# Antibody variants against urease subunit gamma

The target, urease subunit gamma: MQLTPREVEKLMVYTLADVALKRKQRGVKLNYPEAVSIITVTAMEGARDGKTVEEVMNEARSVLTRDDVMDGVVELIPNVQVEAIFTDGSRLVTVHDPIQ

The starting Fv, with its heavy (H:) and light (L:) chains numbered sequentially: VH: EVQLVQSGAEVKKPGSSVKVSCKASGGTFRDYDISWVRQAPGQGLEWMGGITLDSGKTNYAQKFQGRVTITADESTSTAYMELSSLRSEDTAVYYCARKNRKKRRYGNGFDSWGQGTLVTVSS VL: NFMLTQPHSVSESPGKTVTISCTRSSGRIVFFNYYWYQQRPGSAPTTVIYRNINRASGVPDRFSGSIDSSSNSASLTISGLKTEDEADYYCQSFDNLLKQTVFGGGTKLTVL

Predicted complex (target, then binder):
């Protein structure tokens, strides 16, 4: 199976998000890459669902709370930039302050 | 094990206020959040609001904003819910329920419930 | 913000299996946690399932929780139904932006 470097990157993010969601379900506080992966996948999936950029940004801000992550992680994530595939093409989405 | 014991049933007139207490025994009081949830006769559970016991910060459902006040007294390990301007529609059983913020064992779910307090509003 | 929709009532015979659904109106089911409470007549609710799949202490293993992405719902499944399972069941989640608890409307389970 041959994948482009971009496809490999996406596969890694989805895999990490899947692990992170299972950890969240168990009640384990998430580290920085785990938190970023969930936010990123939420945005990517929202775009694939046909949502607008605004809907995707709002949804990505709704999936984690400060209590879901390890101390200090919120401050490491002032924003997350995601290249997401919308119905009319790819766009760069910036999710500002994704964990409140 | 922690228990939540609530004050007894109350009968109130329209326009008055009621204050229900919820005493927590066991555990460290300020490690928890206390929510108030009501249930009208034959109806479902309705979240009214809650208080974070370590900070005293409150959060209220929009429907009750302006009529409900939730407080706590750490020295007695007791939370209170006061509902003002009572109407007949406020006749319900009022429950307190607890979340553990420190351990996050249940996360945002409740791990214990009080026995309920019936408040009847009638002329 | 979002709503959780449950059927108003379900019924099934003793010994059978019933599944109670809890459909989320917005946001993907997989990104959030769901909780289930049992309330017998005249009693306070008790916790049955926390964080989607975990049984509370003392809850029989015939109770199970799940989530399903295709229907965007959480489910409580009760196998080997007993007459003592007759109760109201509520699902619950949390609105992370508003920091508020959201309950489903409740489901009356009748064991006939």
């Amino acid at each position: 199976m041959q994948l482009t470097p971009r496809e490999v990157e996406k596969l890694m993010v989805y895999t990490l998000a899947d692990v992170a969601l299972k950890r969240k379900q168990r009640g384990v506080k998430l580290n920085y890459p785990e938190a970023v992966s969930i936010i990123t996948v939420t945005a990517m999936e929202g775009a694939r669902d046909g949502k607008t950029v605004e809907e995707v940004m709002n949804e990505a801000r709704s999936v984690l709370t400060r209590d879901d992550v390890m101390d200090g992680v919120v401050e490491l994530i002032p924003n997350v930039q995601v290249e997401a595939i919308f119905t009319d093409g790819s766009r760069l989405v910036t999710v500002h302050d994704p964990i409140q | 094990e922690v228990q939540l014991v609530q004050s007894g049933a109350e009968v109130k007139k329209p326009g008055s206020s009621v204050k229900v207490s919820c005493k927590a025994s066991g555990g460290t009081f300020r490690d928890y959040d206390i929510s108030w949830v009501r249930q009208a006769p034959g109806q479902g559970l309705e979240w009214m609001g809650g208080i974070t016991l370590d900070s005293g910060k409150t959060n209220y459902a929009q429907k009750f904003q302006g009529r409900v006040t939730i407080t706590a007294d750490e020295s007695t390990s007791t939370a209170y819910m006061e509902l003002s301007s009572l109407r007949s529609e406020d006749t319900a059983v009022y429950y307190c329920a607890r979340k553990n913020r420190k351990k996050r064992r249940y996360g945002n779910g409740f791990d214990s419930w009080g026995q309920g307090t019936l408040v009847t509003v009638s002329s | 913000n979002f709503m959780l929709t449950q059927p108003h009532s379900v019924s099934e015979s003793p010994g059978k299996t019933v599944t109670i659904s809890c459909t989320r109106s917005s946001g993907r089911i997989v990104f959030f946690n769901y909780y289930w409470y049992q309330q017998r007549p005249g009693s306070a609710p008790t916790t049955v399932i926390y964080r989607n799949i975990n049984r509370a202490s003392g809850v029989p293993d015939r109770f199970s929780g799940s989530i399903d992405s295709s229907s965007n719902s959480a489910s409580l499944t009760i196998s080997g139904l007993k007459t003592e399972d007759e109760a109201d069941y509520y699902c619950q989640s949390f609105d992370n932006l508003l920091k508020q608890t959201v309950f489903g409307g409740g489901t009356k389970l009748t064991v006939l």

All structures and binding outcomes here were computed, and none was measured.

## 1. H:R101H, L:F31Y and L:N96F

In the starting design, our first template, H:Arg101 had no steady partner. L:Phe31 lay against target Leu21, Val41, Thr42 and Val63, while L:Asn96 touched Thr65 and hydrogen-bonded to the Ser62 backbone. Think of these mutations as a large predicted downgrade to binding. No reliable pose emerged to explain why.

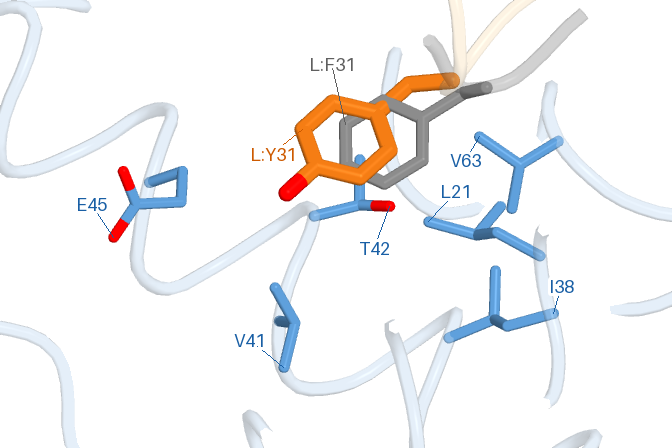
L:F31Y, with the old side chain gray, the new one orange, and target residues including Leu21, Val41 and Val63 blue. Here and below, any dashes link polar atoms that lie close in one sampled model; a bond that most other predictions lack is treated as absent in the text.

## 2. L:F32N and L:R51H

L:Phe32 rested on target Ser62 and Val63, and L:Arg51 touched Gly27 and bonded to the Gln25 backbone. With both replaced, predicted affinity fell sharply. The binder could not be placed confidently, though losing either the aromatic surface or arginine's reach could have mattered.

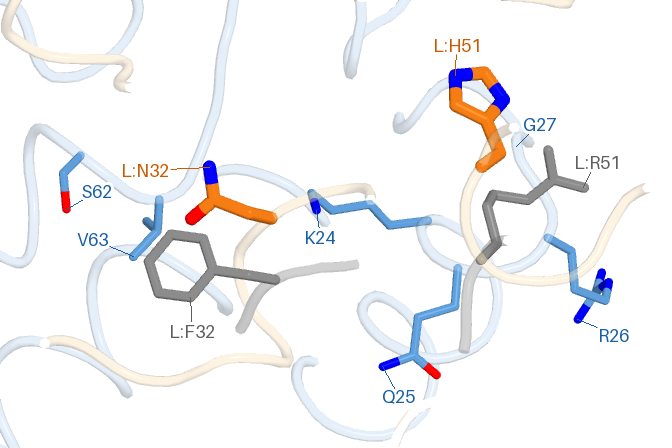
L:R51H and L:F32N with target Gln25, Gly27, Ser62 and Val63.

## 3. L:F31Y

This mutation added a hydroxyl to the CDR-L1 ring facing target Leu21, Val41, Thr42 and Val63. The modelled interaction was strengthened, and the variant became the template. Tyrosine left Val41, while L:Leu97 and L:Lys99 gained packing against target Gln100. The benefit may have come from a repositioning particular to this template.

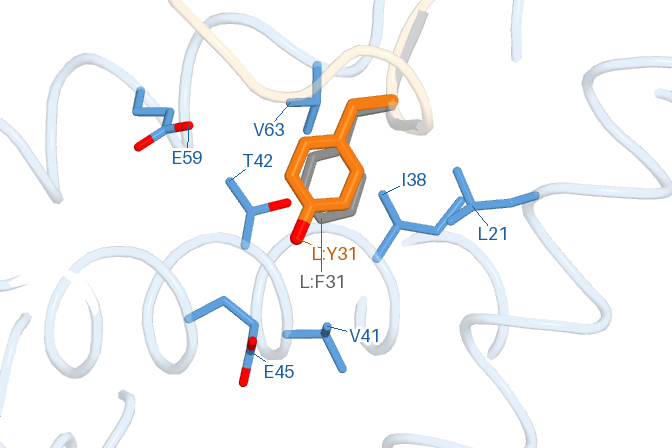
L:F31Y among target Leu21, Val41, Thr42 and Val63.

## 4. L:N52Y

L:Asn52, in CDR-L2, touched and hydrogen-bonded to target Gln25. In this binder, tyrosine greatly reduced predicted binding. Both contacts survived, but L:Arg51 lost a bond to the target's Arg26 backbone and L:Leu97 left Gln100. Perhaps the ring fitted poorly where the compact amide had sat.

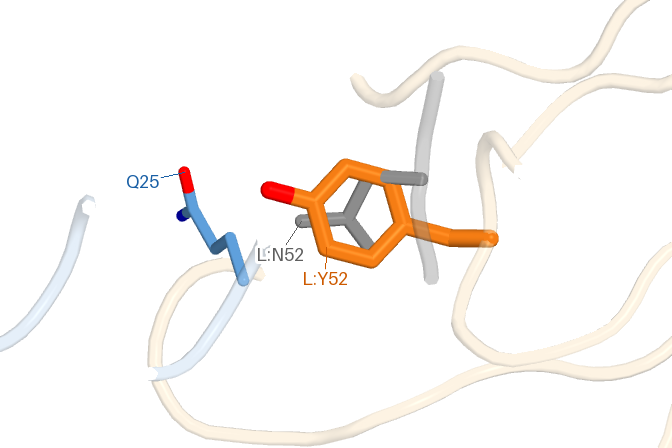
L:N52Y beside target Gln25.

## 5. L:N33T and L:I53D

L:Asn33 grazed target Lys24 and Gln25, and L:Ile53 leaned on Gln25. The pair yielded a binder predicted to grip more firmly, which became the template. L:Thr33 brushed Lys24, and L:Asp53 hydrogen-bonded to Gln25. L:Arg51 shifted from target Arg26 and Gly27 toward Lys24 and Gln25, while L:Asn52 lost its bond. This rearranged polar network may have helped, but neither mutation was tested alone.

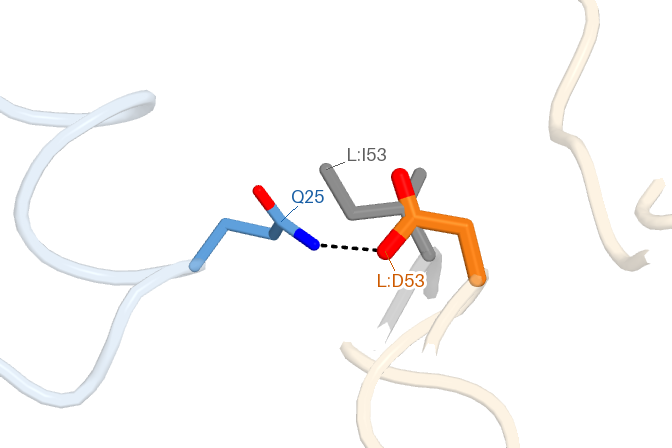
L:I53D beside target Gln25.

## 6. H:R101G, L:Y31A and L:L97P

H:Arg101 now formed a salt bridge with target Asp67. L:Tyr31 covered target Leu21, Thr42 and Val63, and L:Leu97 met Arg61, Ser62 and Gln100. Think of this trio as a severe downgrade to computed binding. No dependable pose resulted, plausibly because a charge pair and much nonpolar surface disappeared together.

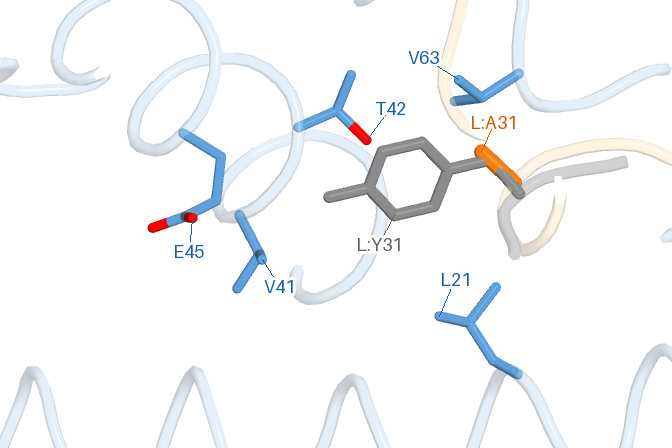
L:Y31A with target Leu21, Thr42 and Val63.

## 7. L:Y31F, L:F32H and L:D53E

L:Tyr31 occupied the target's Leu21 patch, L:Phe32 contacted Ser62 and Val63, and L:Asp53 bonded to Gln25. With these mutations, expected affinity dropped steeply. L:Phe31 regained Val41 but lost its backbone bond to target Lys24, and L:Arg51 lost one to Gln25. L:His32 and L:Glu53 kept their predecessors' partners. Histidine's polarity may have suited Val63 poorly, although the contacts did not settle the cause.

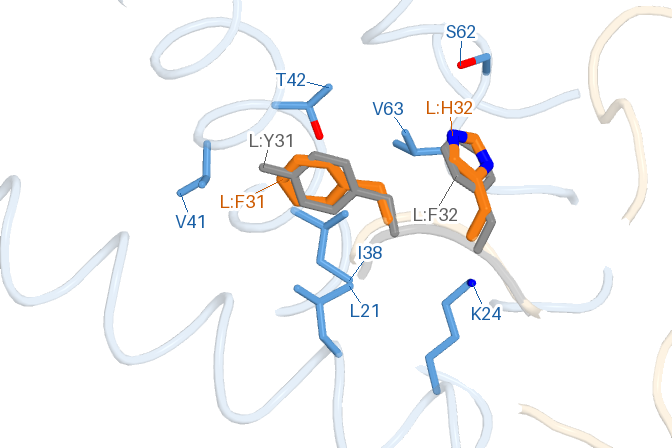
L:Y31F and L:F32H with target Leu21, Val41, Ser62 and Val63.

## 8. L:Y31F, L:D53I and L:F94R

L:Tyr31, on the target's Leu21 patch, and L:Asp53, bonded to Gln25, reverted to their starting residues. L:Phe94, in CDR-L3, had no steady partner. In this variant the predicted interaction was strengthened, making it the template.

L:Phe31 added target Val41 and Glu45, L:Ile53 rested on Gln25, and L:Arg94 only grazed Thr65. Hydrogen bonds formed from L:Thr33 to target Lys24 and from L:Asn52 and L:Asn54 to Gln25, while L:Arg51 and L:Lys99 gave some up. Broader packing and the new bonds may have outweighed those losses, with no single mutation isolated.

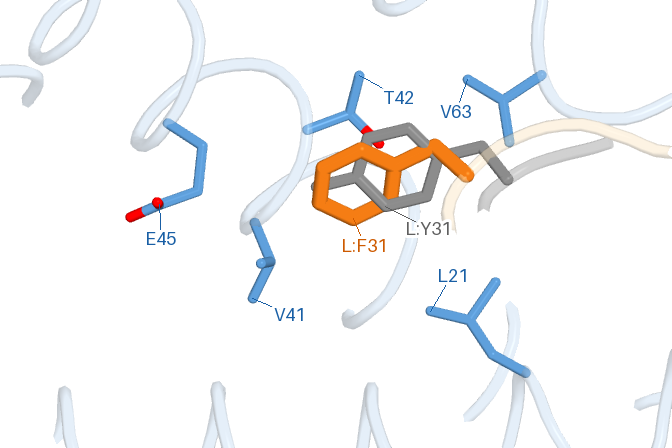
L:Y31F among target Leu21, Val41, Thr42, Glu45 and Val63.

## 9. L:S26Q and L:F31H

L:Ser26 skimmed target Lys51 and Glu59, while L:Phe31 covered the Leu21 patch. In this binder, the pair strongly reduced modelled binding. L:Gln26 found no lasting partner, L:His31 lost Val41 and Glu45, and neighbouring contacts with target Lys24 and Gln25 lapsed. A smaller, more polar ring probably matched this largely nonpolar patch less well.

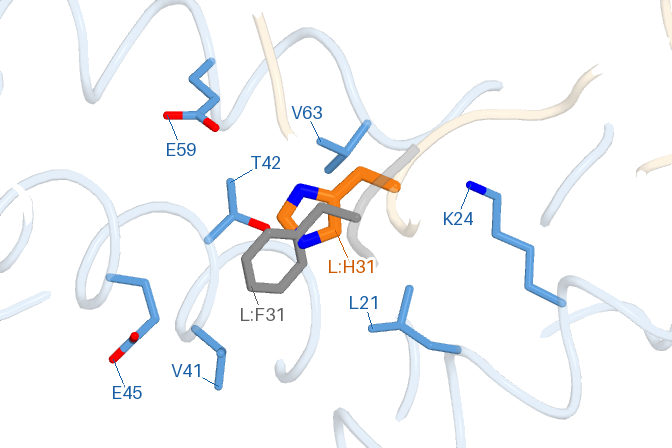
L:F31H with target Leu21, Lys24, Val41 and Glu45.

## 10. L:F31Y and L:D95S

L:Phe31 spanned target Leu21, Val41, Thr42, Glu45 and Val63, whereas L:Asp95 only brushed Ser62. The resulting binder was predicted to grip far less firmly than the template. Tyrosine lost Val41 and Glu45, and L:Ser95 made no steady contact. The aspartate might have supported the shape of CDR-L3.

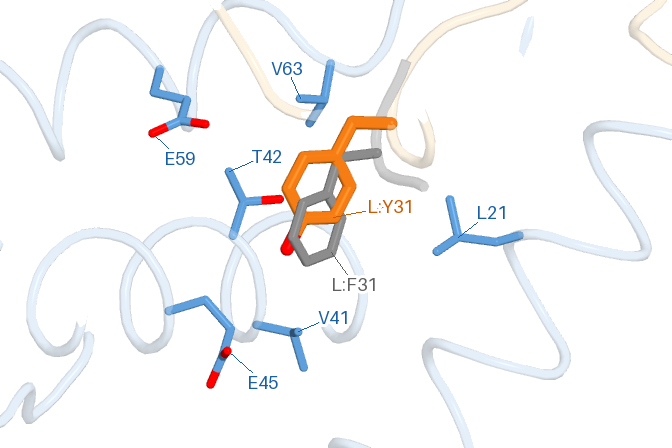
L:F31Y with target Leu21, Val41, Glu45 and Val63.

## 11. L:T33Y, L:R94T and L:N96S

L:Thr33 bonded to target Lys24, L:Arg94 grazed Thr65, and L:Asn96 touched Thr65 and bonded to the Ser62 backbone. Think of this set as a major predicted downgrade. L:Tyr33 and L:Ser96 touched Lys24 and Ser62 without hydrogen bonds, L:Thr94 had no steady partner, and L:Asn52 and L:Asn54 released target Gln25. Losing polar anchors in several loops was the likely cost.

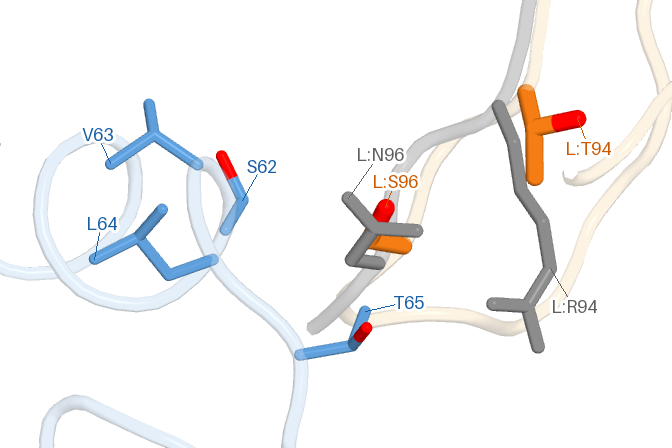
L:N96S and L:R94T near target Ser62 and Thr65.

## 12. H:R104Y, L:F32L and L:N52L

H:Arg104 lay against the like-charged target Lys29. L:Phe32 covered target Glu59, Ser62 and Val63, and L:Asn52 bonded to Gln25. After these mutations, computed affinity decreased greatly. H:Tyr104 touched target Gly27, Lys29 and Asp67 and bonded to Asp68. However, L:Leu32 kept only Val63, L:Leu52 lost the hydrogen bond, and L:Phe31 shifted. Light-chain losses apparently outweighed any heavy-chain gain.

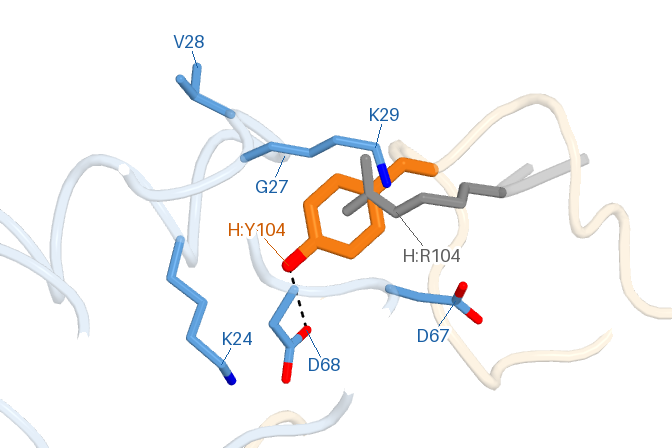
H:R104Y with target Gly27, Lys29, Asp67 and Asp68.

## 13. L:R51K, L:N52Q and L:L97H

L:Arg51 and L:Asn52 both bonded to target Gln25, and L:Leu97 lay against Asn58, Arg61, Ser62 and Gln100. The modelled interaction was much weakened in this variant. L:Lys51 paired with target Asp67, L:Gln52 merely grazed Lys24 and Gln25, and L:His97 bonded to Arg61 but left Gln100. Even conservative substitutions seemed to disturb the geometry around Gln25.

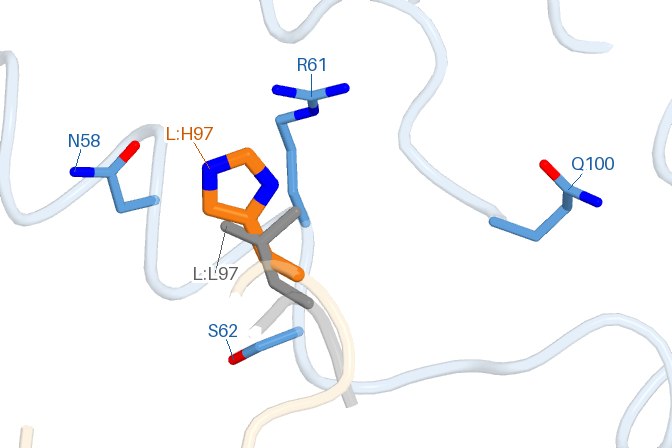
L:L97H with target Asn58, Arg61, Ser62 and Gln100.

## 14. L:F31Y

L:Phe31, whose target partners included Val41 and Glu45, was mutated alone. In this binder, tyrosine reduced predicted binding. It lost both of those contacts while gaining a backbone bond to target Lys24. The same mutation had helped in variant 3, so its value apparently depended on the surrounding sequence. Variant 10's larger drop suggested that L:D95S carried its own cost.

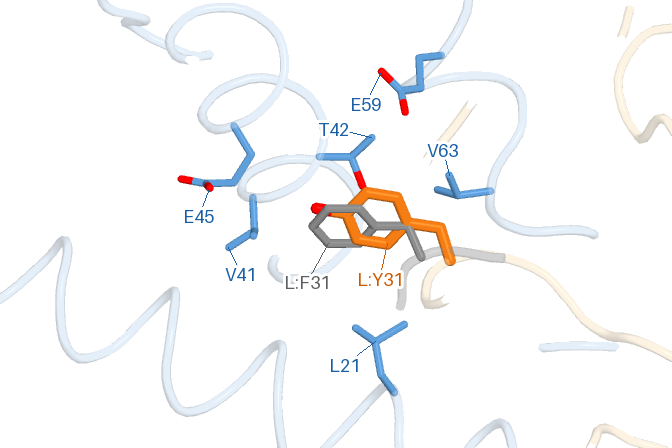
L:F31Y beside target Val41, Thr42 and Glu45.

## 15. L:F32Y and L:I53E

L:Phe32 rested on target Glu59, Ser62 and Val63, and L:Ile53 on Gln25. The pair yielded a binder expected to grip less firmly. L:Tyr32 bonded to Ser62 and L:Glu53 to Gln25, but the Glu59 contact vanished and L:Phe31 left target Glu45. The new bonds may not have repaid the lost packing and the cost of shedding water.

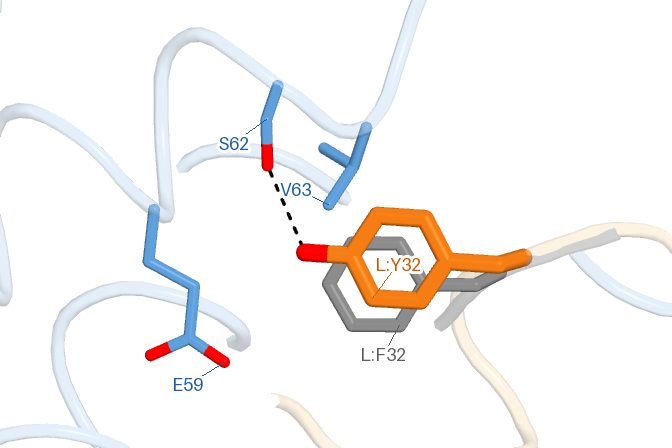
L:F32Y with target Glu59, Ser62 and Val63.

## 16. L:G27W and L:R51Q

L:Gly27 scarcely reached target Lys51 and Glu59. L:Arg51 touched target Gly27 and bonded to the Gln25 backbone. Think of these mutations as a steep downgrade to predicted binding. L:Trp27 spread over target Asn58, Glu59 and Ser62, but L:Gln51 only brushed Gln25 and L:Asn54 lost its bond there. Added surface probably could not replace those polar anchors.

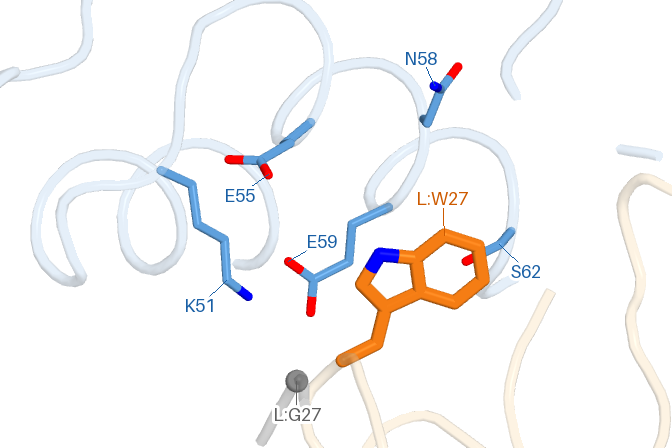
L:G27W with target Asn58, Glu59 and Ser62.

## 17. L:N52P

L:Asn52 touched and hydrogen-bonded to target Gln25. With proline there, predicted affinity fell substantially. Packing remained and some contacts formed nearby, but positions L:51, L:52 and L:54 all lost their bonds to Gln25. Proline, rigid and lacking a hydrogen-bond donor, likely reshaped CDR-L2.

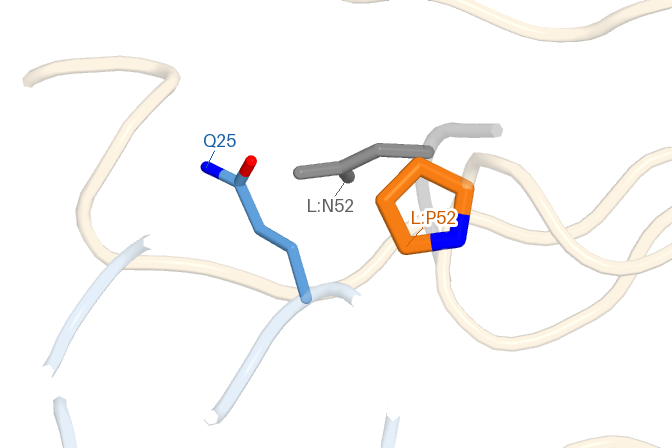
L:N52P beside target Gln25.

## What the target wanted from a binder

Variant 8 was the best overall, with far better predicted binding than the start, from which it differed only by L:N33T and L:F94R.

Its sequence: VH: EVQLVQSGAEVKKPGSSVKVSCKASGGTFRDYDISWVRQAPGQGLEWMGGITLDSGKTNYAQKFQGRVTITADESTSTAYMELSSLRSEDTAVYYCARKNRKKRRYGNGFDSWGQGTLVTVSS VL: NFMLTQPHSVSESPGKTVTISCTRSSGRIVFFTYYWYQQRPGSAPTTVIYRNINRASGVPDRFSGSIDSSSNSASLTISGLKTEDEADYYCQSRDNLLKQTVFGGGTKLTVL

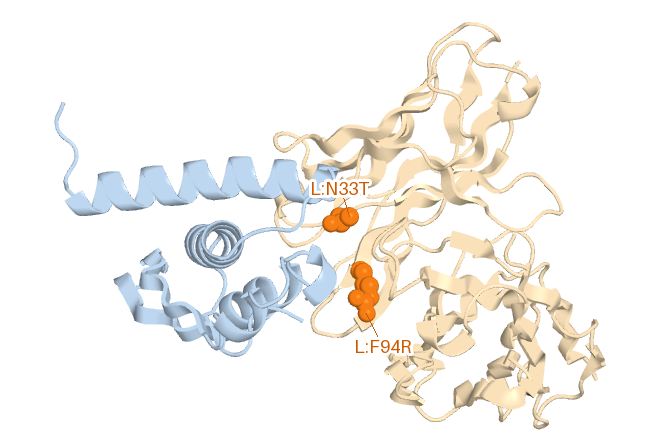
The final complex, with the target pale blue, the binder pale orange, and side chains differing from the start as orange spheres.

The predictions favored an interface carried by the light chain. Phenylalanines at L:31 and L:32 covered the target's helical surface around Leu21, Val41 and Val63, while L:Arg28 formed salt bridges with Glu45 and Asp49. L:Thr33 bonded to target Lys24, and L:Arg51, L:Asn52 and L:Asn54 bonded to Gln25, with nonpolar L:Ile53 alongside. L:Asn96 and L:Leu97 supplied an amide and an aliphatic side chain around target Ser62. L:Arg94 belonged to the favored combination, though its faint contact did not explain why.

The models argued most directly against tyrosine or proline at L:52, and favored tyrosine at L:31 only in the starting background. Variants with smaller or more polar residues at L:32, alanine or histidine at L:31, or replacements at L:51, L:95, L:96 or L:97 also fared worse, though each carried several mutations. Overall, the predictions favored preserving the aromatic packing and the Gln25 hydrogen bonds over adding contacts at the rim.